# Fitting a nanobody to a DUF2508 domain-containing protein

How does a binder cover an oily patch bordered by charges? On this target, a DUF2508 domain-containing protein, a mostly helical site sets hydrophobic side chains beside several carboxylates. Burying the former is generally favorable, while stripping water from the latter is costly unless they gain polar partners.

Target sequence: MNRYSVVQYLLRKGSKYTPKQKKLLKDIEMARQELERCRIYFDTVKDPHLVDYAIYMEEAAKAKYMYLLNEMKKNKIKLKYKNISKNLDNNRKLS

Starting nanobody (VHH) sequence: DVQLQESGGGSVQAGGSLTLSCTASGLISNLRYIGWYRQAPGKERELIATITDSGMIIYKDSVQGRFIITRDNTGDNTKSTVTLQMNRLKPEDTAVYYCNTYDKVTKEHTWGQGTRVTVSS

Predicted starting complex, target first:
């Protein structure tokens, strides 16, 4: 289960989401993965001159992810909130 | 030019806490972020925490949940003070801690002199 995305889980369960909702779930998972890549980059950057780039990357990725989470609420996709919440709590990256 | 004044280092037993302070003064209007690096003996200097001009806070994973960075928002345009509250300290946190700023216009970094933190087992 840890190796599967929320999107893959929903699609595997044979969900009856609309095409718009399925696209939104894919976009959310892609944005989550990009934010995680930005977090890893920040965690490993050595050159002080690349820190500003790392910060901009994370700011942009977080903004996109937050936008898509709001679109999920507008489209009433609630069923996997528990799994998404656990991932956020475990990382504590929004503090 | 930006001037940095660091304080708050010292020695503590494992499990203890310390608070570091960094005051940036001078030409600070273009600072993109104020951050903390540390360098343990024989290791490369590593970035551990930043707070940006927009107020975004970013931590290295190894300190996330234990360290807290805050900035004084008193409205004084000539100084910016950032604190790093370090909780549940471990021997591996032993290092010299450096305050660092980055000016987004000049692309210049300014470094503090460093403050020593020693955590005994």
């Amino acid at each position: 289960m840890n190796r599967y995305s929320v999107v893959q889980y929903l699609l595997r369960k044979g969900s009856k989401y609309t095409p718009k909702q399925k696209k939104l779930l894919k976009d959310i998972e892609m944005a989550r993965q990009e934010l995680e890549r930005c977090r890893i980059y920040f965690d490993t950057v050595k050159d002080p001159h690349l820190v500003d780039y790392a910060i901009y990357m994370e700011e942009a990725a977080k903004a996109k992810y937050m936008y898509l989470l709001n679109e999920m609420k507008k489209n009433k996709i609630k069923l996997k909130y528990k799994n998404i919440s656990k991932n956020l709590d475990n990382n504590r990256k929004l503090s | 030019d930006v001037q940095l004044q660091e304080s708050g280092g010292g020695s503590v037993q494992a499990g203890g806490s310390l608070t570091l302070s960094c005051t940036a003064s001078g030409l600070i209007s273009n600072l993109r972020y104020i951050g903390w690096y540390r360098q343990a003996p024989g290791k490369e200097r590593e970035l551990i925490a930043t707070i940006t001009d927009s107020g975004m806070i970013i931590y290295k994973d190894s300190v996330q949940g234990r360290f807290i960075i805050t900035r004084d928002n008193t409205g004084d345009n000539t100084k910016s003070t950032v604190t790093l509250q370090m909780n549940r300290l471990k021997p591996e946190d032993t290092a010299v801690y450096y305050c660092n700023t980055y000016d987004k216009v000049t692309k210049e970094h300014t470094w503090g002199q460093g403050t020593r933190v020693t955590v005994s087992s």

Every structure and outcome here reflects a computer's prediction of the interface, not a laboratory measurement. Each trial mutates the template, meaning the best design so far. Numbering is sequential along each chain and follows no antibody scheme. Residues belong to the binder unless introduced as the target's.

## Trial 1: p.Arg32Met/p.Thr50Ile/p.Tyr59Lys

Q: Arg32 in CDR1 forms salt bridges with target Asp52 and Glu59. In CDR2, Thr50 meets target Phe42, and Tyr59's backbone hydrogen-bonds to target Arg39. Do these mutations undermine what the template does well?

A: Yes, they are predicted to undermine it, so the template stands. No reliable pose emerges to explain why.

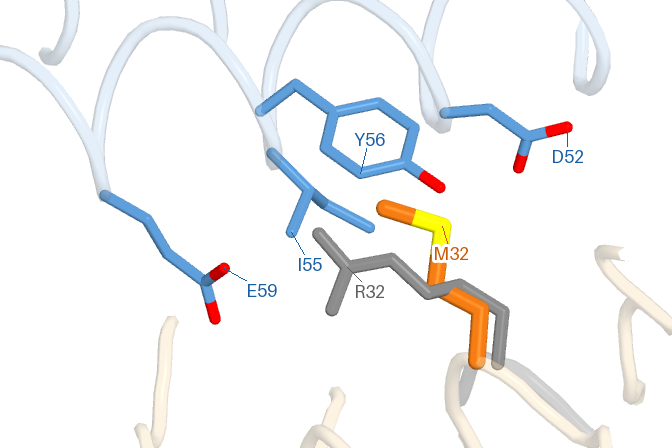
p.Arg32Met near target Asp52, Ile55, Tyr56 and Glu59, with the old side chain gray, the new orange and target residues blue. In every panel, a dashed line is a polar contact in that particular model; the text goes by what most predictions agree on, which may be fewer bonds.

## Trial 2: p.Arg32Ile/p.Tyr59Trp/p.Tyr102Met

Q: Arg32 and CDR3's Tyr102 both contact target Asp52, while Tyr59's backbone meets target Arg39. Is this variant expected to keep, gain or lose binding?

A: It is likely to lose a great deal and is discarded. Its placement is uncertain, leaving the cause unresolved.

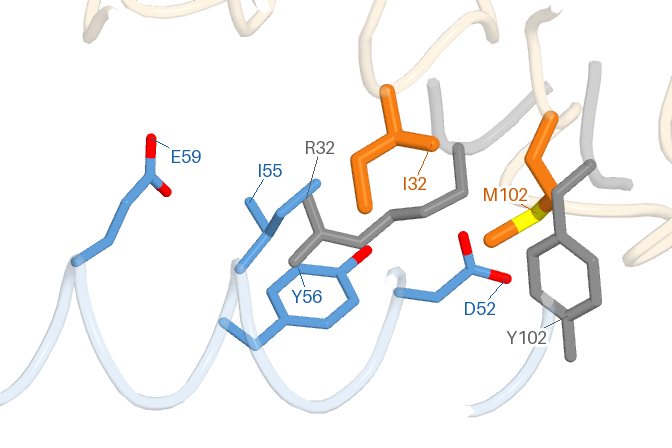
p.Arg32Ile/p.Tyr102Met near target Asp52, Ile55, Tyr56 and Glu59.

## Trial 3: p.Tyr33Ser/p.Ser54Asn/p.Ile57Ser

Q: Tyr33 in CDR1 covers target Val51 and Ile55. In CDR2, Ser54 hydrogen-bonds to target Glu59, and Ile57 grazes target Ser95. Can these mutations be regarded as beneficial?

A: No, they are predicted to be detrimental and are dropped. No dependable pose results, but serine at 33 may leave the hydrophobic patch uncovered.

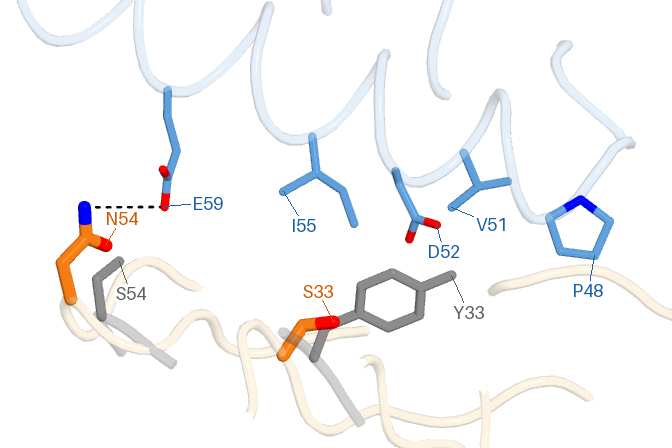
p.Tyr33Ser/p.Ser54Asn near target Val51, Ile55 and Glu59.

## Trial 4: p.Ile58Leu/p.Tyr102Leu/p.His109Leu

Q: Ile58 in CDR2 rests against target Phe42, Ile55 and Glu58. In CDR3, Tyr102 touches target Asp52, and His109 hydrogen-bonds to the backbone of target Pro48. If these mutations were made, would binding suffer?

A: No, predicted binding actually improves, and this becomes the template. Leu58 and Leu102 keep the same partners, while Leu109 gives up the hydrogen bond and spans target Pro48 and His49. Thr50 now also reaches target Ile55. Better nonpolar fit may explain the gain, though no single leucine can take the credit.

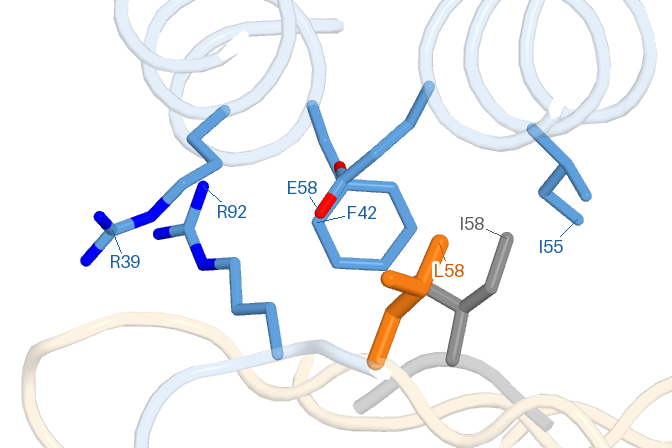
p.Ile58Leu near target Phe42, Ile55 and Glu58.

## Trial 5: p.Val105Ala/p.Lys107Arg/p.Leu109Gln

Q: In CDR3, Val105 and Lys107 have no lasting contacts, whereas Leu109 lies against target Pro48 and His49. Is this variant an improvement or a regression?

A: A predicted regression, so the template stays. Arg107 gains a salt bridge to target Asp52, and Gln109 hydrogen-bonds to the backbone of target Pro48. However, position 109 loses target His49 and Thr50 loses target Ile55, suggesting that packing outweighs the added polar bonds.

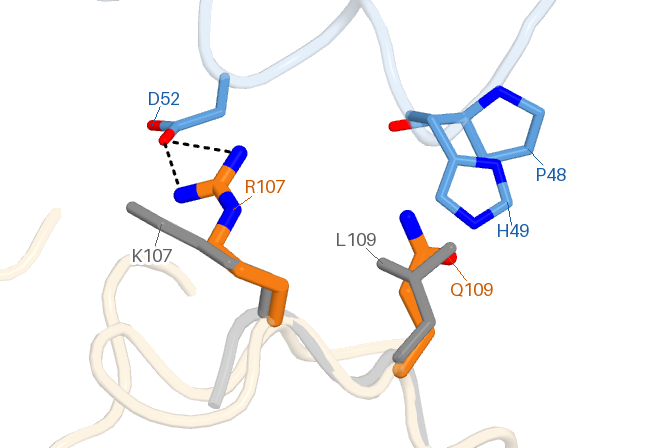
p.Lys107Arg/p.Leu109Gln near target Pro48, His49 and Asp52.

## Trial 6: p.Met56Tyr/p.Tyr59Trp/p.Leu109Thr

Q: Met56 in CDR2 lies along target Glu58 and Glu59, Tyr59 now brushes target Phe42, and Leu109 covers target Pro48 and His49. Does replacing them undermine the template?

A: Yes, modelled binding weakens, and the variant is dropped. Tyr56 hydrogen-bonds to target Glu58, Trp59 remains peripheral, and Tyr33 and Tyr37 gain bonds to the target backbone. The shorter Thr109 misses target His49, which may cancel those gains.

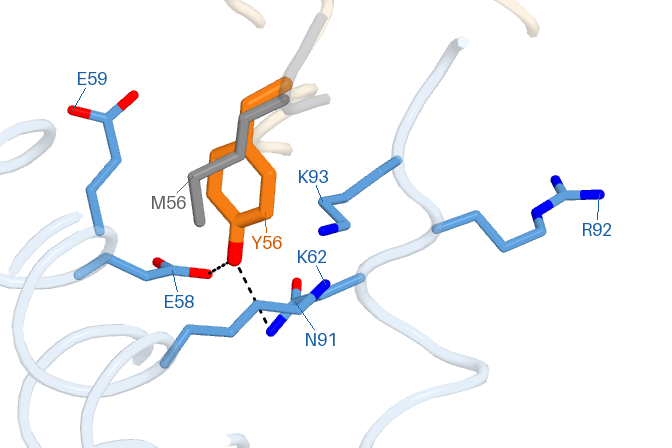
p.Met56Tyr near target Glu58, Glu59 and Lys62.

## Trial 7: p.Met56Gln/p.Tyr59Arg/p.Leu102Ile

Q: Met56 contacts target Glu58 and Glu59, Tyr59 skims target Phe42, and Leu102 meets target Asp52. Should we expect binding to be kept, gained or lost?

A: A large loss is likely, so nothing carries forward. Without a trustworthy pose, contacts cannot explain it.

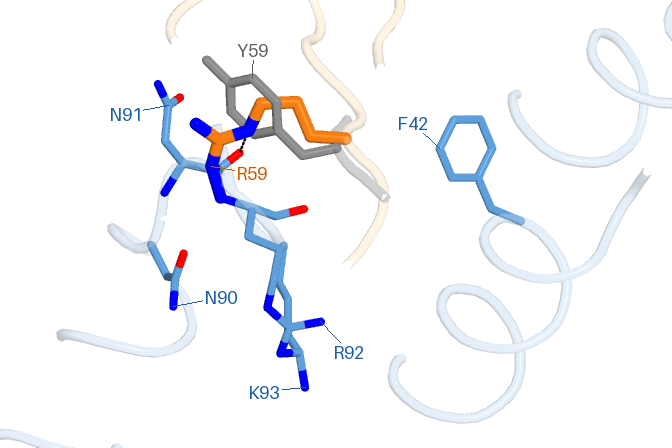
p.Tyr59Arg near target Phe42, Asn91 and Arg92.

## Trial 8: p.Tyr33Arg/p.Thr52Ala/p.Leu58Phe

Q: Tyr33, Leu58 and CDR2's Thr52 converge on target Ile55. Is changing all three beneficial for engagement?

A: No, it is predicted to be highly detrimental, and the template stands. The variant finds no convincing pose. Adding charge and reshaping the side chains around one hydrophobic residue plausibly spoils the fit.

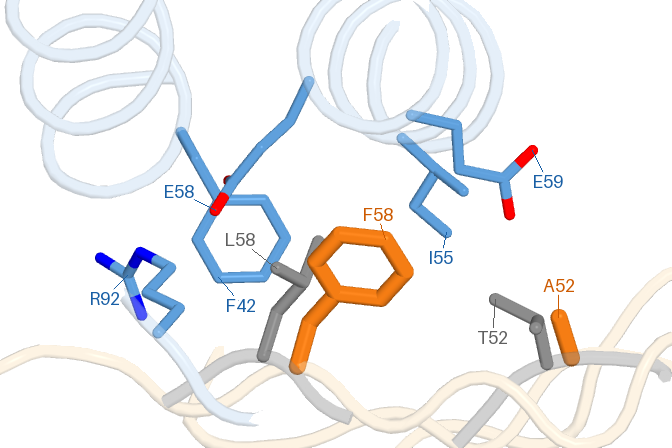
p.Thr52Ala/p.Leu58Phe near target Phe42, Ile55 and Glu58.

## Trial 9: p.Thr50Trp/p.Thr52Lys/p.Tyr59Phe

Q: Both threonines touch target Ile55, and Thr50 also meets target Phe42, which Tyr59 only grazes. Would binding suffer with these mutations?

A: Yes, predicted binding suffers badly, and they are discarded. The pose is uncertain, but tryptophan and lysine may be too large for spaces that accommodate threonine.

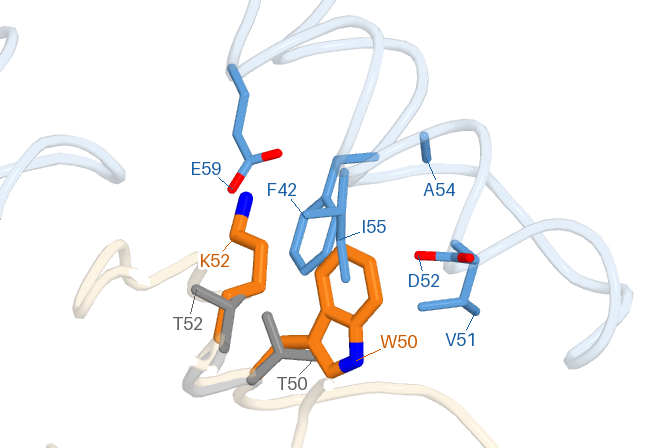
p.Thr50Trp/p.Thr52Lys overlaid on the earlier design's pose, near target Phe42, Val51 and Ile55.

## Trial 10: p.Arg32Leu/p.Met56Tyr/p.Leu102Lys

Q: Arg32 pairs with target Asp52 and Glu59, Met56 lies along target Glu58 and Glu59, and Leu102 touches target Asp52. In terms of binding, is this an improvement or a regression?

A: A predicted improvement, and it becomes the template. Leu32 still touches target Asp52, while Lys102 takes over the salt bridge to it and hydrogen-bonds to the backbone of target His49. Tyr56 hydrogen-bonds to target Glu58 and rests against target Glu59 and Lys62. The positive charge may be better placed at 102, although the ring at 56 could also contribute.

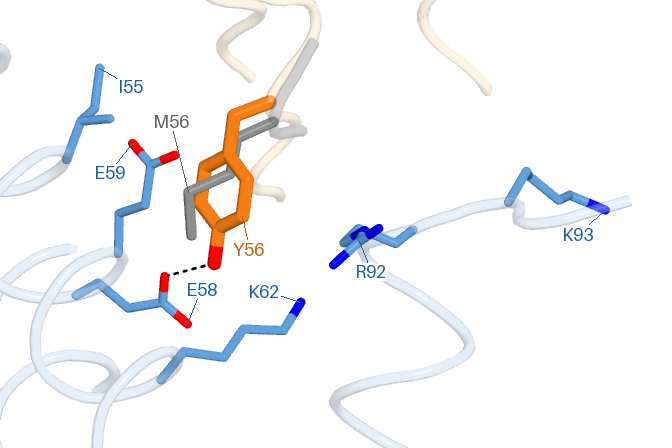
p.Met56Tyr near target Ile55, Glu58, Glu59 and Lys62.

## Trial 11: p.Tyr33Asn/p.Thr50Ile/p.Ile57Tyr

Q: Tyr33 covers target Val51, Asp52 and Ile55, Thr50 meets target Phe42 and Ile55, and Ile57 has no stable partner. Do these mutations undermine the template?

A: Yes, severely in the prediction, so they are dropped. The binder shifts: Ile50 keeps the same partners and Tyr57 reaches target Asn91 and Arg92, but Asn33 only grazes target Asp52, and Tyr56 loses its hydrogen bond. The new contacts probably cannot replace the ring at 33.

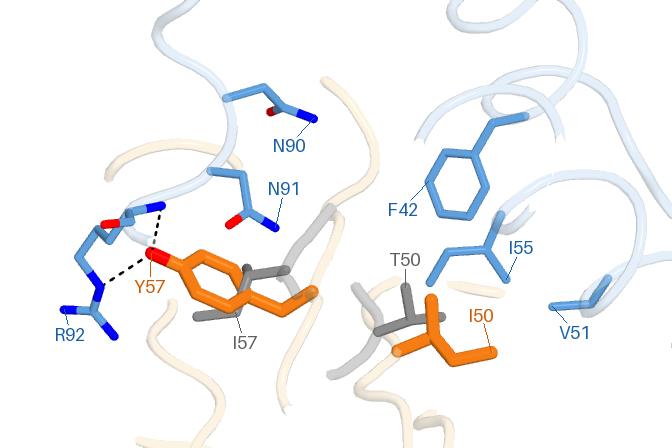
p.Thr50Ile/p.Ile57Tyr near target Phe42, Ile55, Asn91 and Arg92.

## Trial 12: p.Tyr33Arg/p.Tyr56Arg/p.Tyr59Arg

Q: Tyr33 contacts target Val51, Asp52 and Ile55, Tyr56 meets target Glu58, Glu59 and Lys62, and Tyr59 brushes target Phe42 and Asp43. Can three arginines be regarded as beneficial here?

A: No, they are computed to be very detrimental, and the template stays. No reliable pose forms. Charge complementarity seems a poor substitute for aromatic packing, even beside acidic residues.

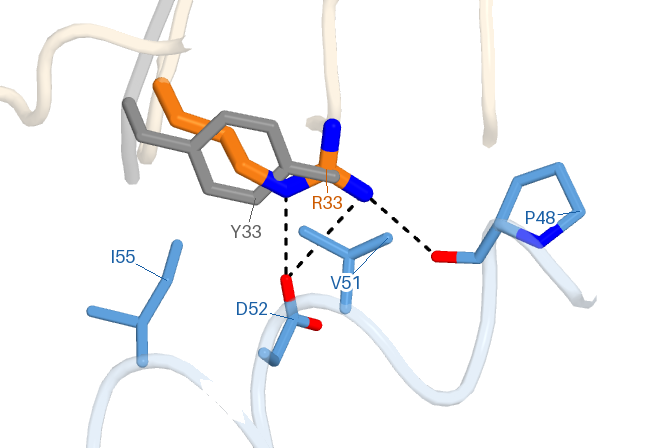
p.Tyr33Arg near target Pro48, Val51, Asp52 and Ile55.

## Trial 13: p.Leu32Arg/p.Tyr56Met/p.Lys107Gly

Q: Leu32 touches target Asp52, Tyr56 spans target Glu58, Glu59 and Lys62, and Lys107 skims target His49. If these mutations were made, would binding suffer?

A: Yes, it is expected to suffer, and the variant is set aside. Arg32 hydrogen-bonds to target Tyr56 without recovering its salt bridges, Gly107 remains marginal, and Met56 holds only target Glu59. Reduced coverage at 56 is a plausible cause.

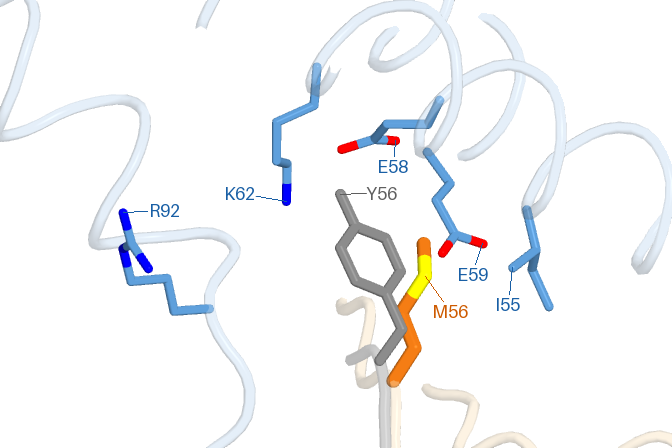
p.Tyr56Met near target Glu58, Glu59 and Lys62.

## Trial 14: p.Thr52Tyr/p.Tyr56Lys/p.Lys102Ile

Q: Thr52 meets target Ile55, Tyr56 hydrogen-bonds to target Glu58, and Lys102 pairs with target Asp52. Is replacing them an improvement or a regression?

A: A large predicted regression, leaving the template unchanged. The pose is unresolved, but isoleucine cannot form the salt bridge, and tyrosine at 52 may crowd the helix.

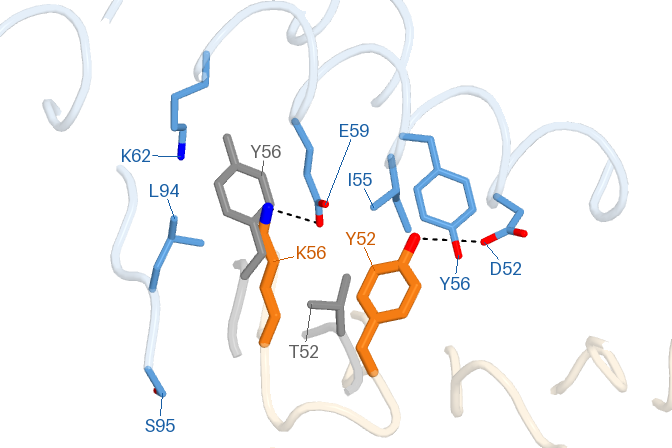
p.Thr52Tyr/p.Tyr56Lys near target Ile55, Glu59 and Lys62.

## Trial 15: p.Tyr56Asn/p.Tyr59His/p.Leu109Asp

Q: Tyr56 covers target Glu58, Glu59 and Lys62, Tyr59 grazes target Phe42 and Asp43, and Leu109 sits against target Pro48 and His49. Do these polar replacements undermine the template?

A: Yes, modelled binding falls sharply, and they are discarded. Asn56 hydrogen-bonds to target Glu58 and Lys62, and His59 stays peripheral, but Asp109 scarcely reaches target Pro48. Lys107 gains a salt bridge to target Asp52 as Glu44 loses one to target Lys46. Again, polar bonds apparently fail to repay lost packing.

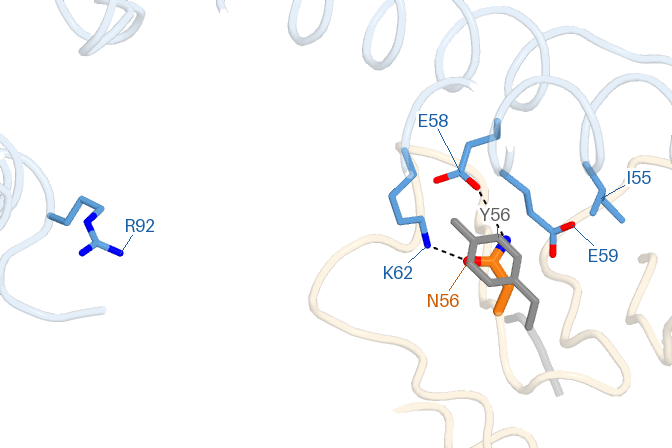
p.Tyr56Asn near target Glu58, Glu59 and Lys62.

## Trial 16: p.Leu32Pro/p.Ser54Thr/p.Tyr56Phe

Q: Leu32 touches target Asp52, Ser54 now lacks a steady partner, and Tyr56 hydrogen-bonds to target Glu58. Is this variant expected to keep, gain or lose binding?

A: It is likely to gain, and it becomes the template. Phe56 lacks the hydrogen bond and leans on target Ile55 and Glu59, while Thr52 releases target Ile55. Pro32 only brushes target Tyr56, as Thr54 does target Glu59. Hydrophobic contact at 56 or a proline-stiffened CDR1 could be responsible, but the trial cannot separate them.

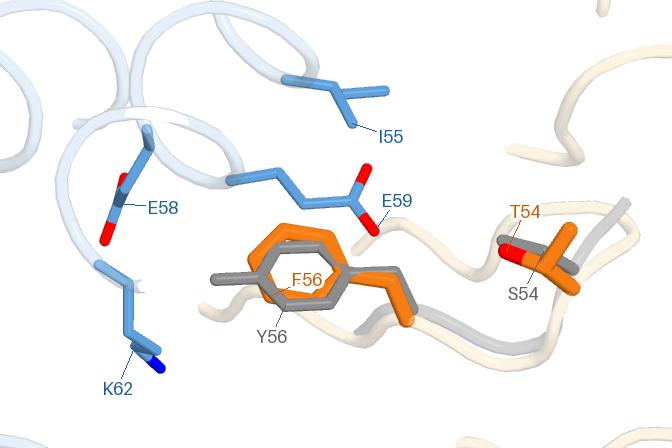
p.Ser54Thr/p.Tyr56Phe near target Ile55, Glu58, Glu59 and Lys62, with the earlier binder overlaid on the variant's pose.

## Trial 17: p.Tyr33Ile/p.Thr50Ile/p.Asn100Ser

Q: Tyr33 and Thr50 together cover target Phe42, Val51, Asp52 and Ile55, while CDR3's Asn100 grazes target Pro48. Can these mutations be considered beneficial?

A: No, they are predicted to be strongly detrimental and are dropped. No dependable pose appears. Shape may matter more than hydrophobicity alone at 33 and 50.

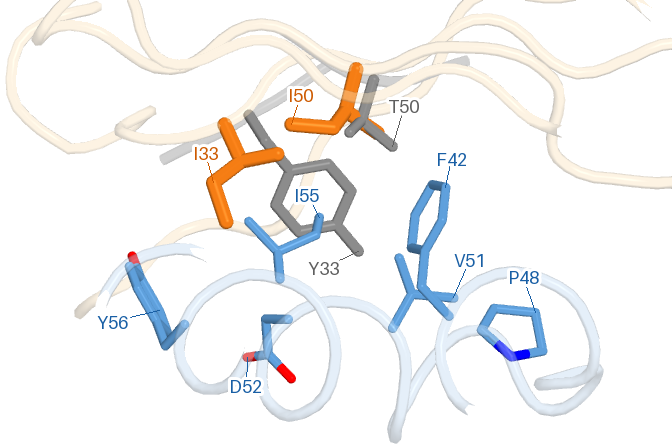
p.Tyr33Ile/p.Thr50Ile near target Phe42, Val51, Asp52 and Ile55.

## Trial 18: p.Thr50Met/p.Lys102Leu/p.Leu109Phe

Q: Thr50 meets target Phe42 and Ile55, Lys102 pairs with target Asp52, and Leu109 covers target Pro48 and His49. Would binding suffer with these replacements?

A: Yes, computed binding suffers greatly, and the template stands. Placement is uncertain, but losing the salt bridge and adding bulk at 50 and 109 are plausible causes.

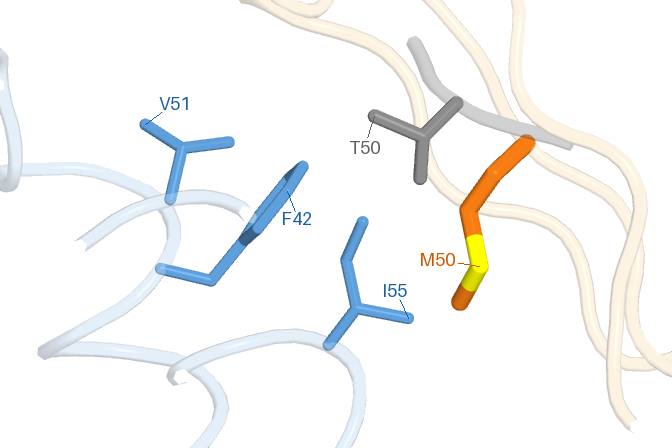
p.Thr50Met near target Phe42, Val51 and Ile55.

## What this target wants from a binder

The best design overall: DVQLQESGGGSVQAGGSLTLSCTASGLISNLPYIGWYRQAPGKERELIATITDTGFILYKDSVQGRFIITRDNTGDNTKSTVTLQMNRLKPEDTAVYYCNTKDKVTKELTWGQGTRVTVSS

It combines trials 4, 10 and 16, giving p.Arg32Pro/p.Ser54Thr/p.Met56Phe/p.Ile58Leu/p.Tyr102Lys/p.His109Leu. It is predicted to bind far better than the starting nanobody, with a confidently modelled interface.

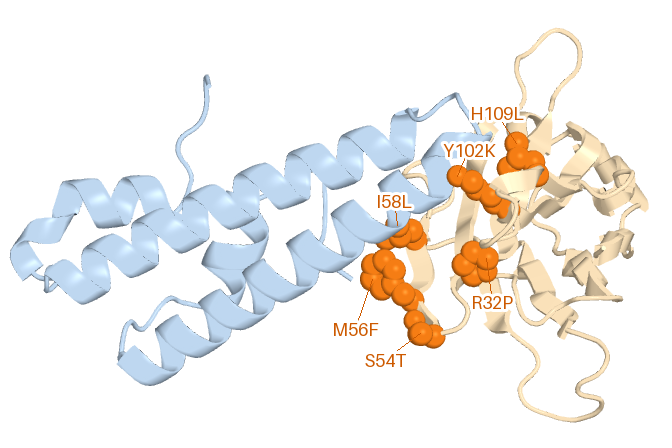
The final complex, with the target pale blue, the binder pale orange and side chains that differ from the start as orange spheres.

Because every trial changes three residues, preferences at single positions are inferences. The predictions favor covering target Phe42, Val51 and Ile55 with an aromatic Tyr33, a small Thr50 and aliphatic Leu47 and Leu58, extended by an aromatic ring at 56. They also favor leucine at 109, which joins framework Trp111 against target Pro48 and reaches target His49.

Around that core, they favor selective polar pairing: Lys102 with target Asp52, framework Glu44 with target Lys46, and hydrogen bonds from framework Lys60 and Asp61 to target Asp43. With Lys102 present, position 32 appears to need no charge.

The predictions disfavor variants that replace Tyr33, enlarge Thr50, make 109 polar, remove Lys102 or swap interface rings for positive charges. Every variant altering Thr52 or Tyr59 also fares worse, although their sparse contacts do not establish why. Above all, the predictions favor preserving close packing over trading it for extra hydrogen bonds or salt bridges.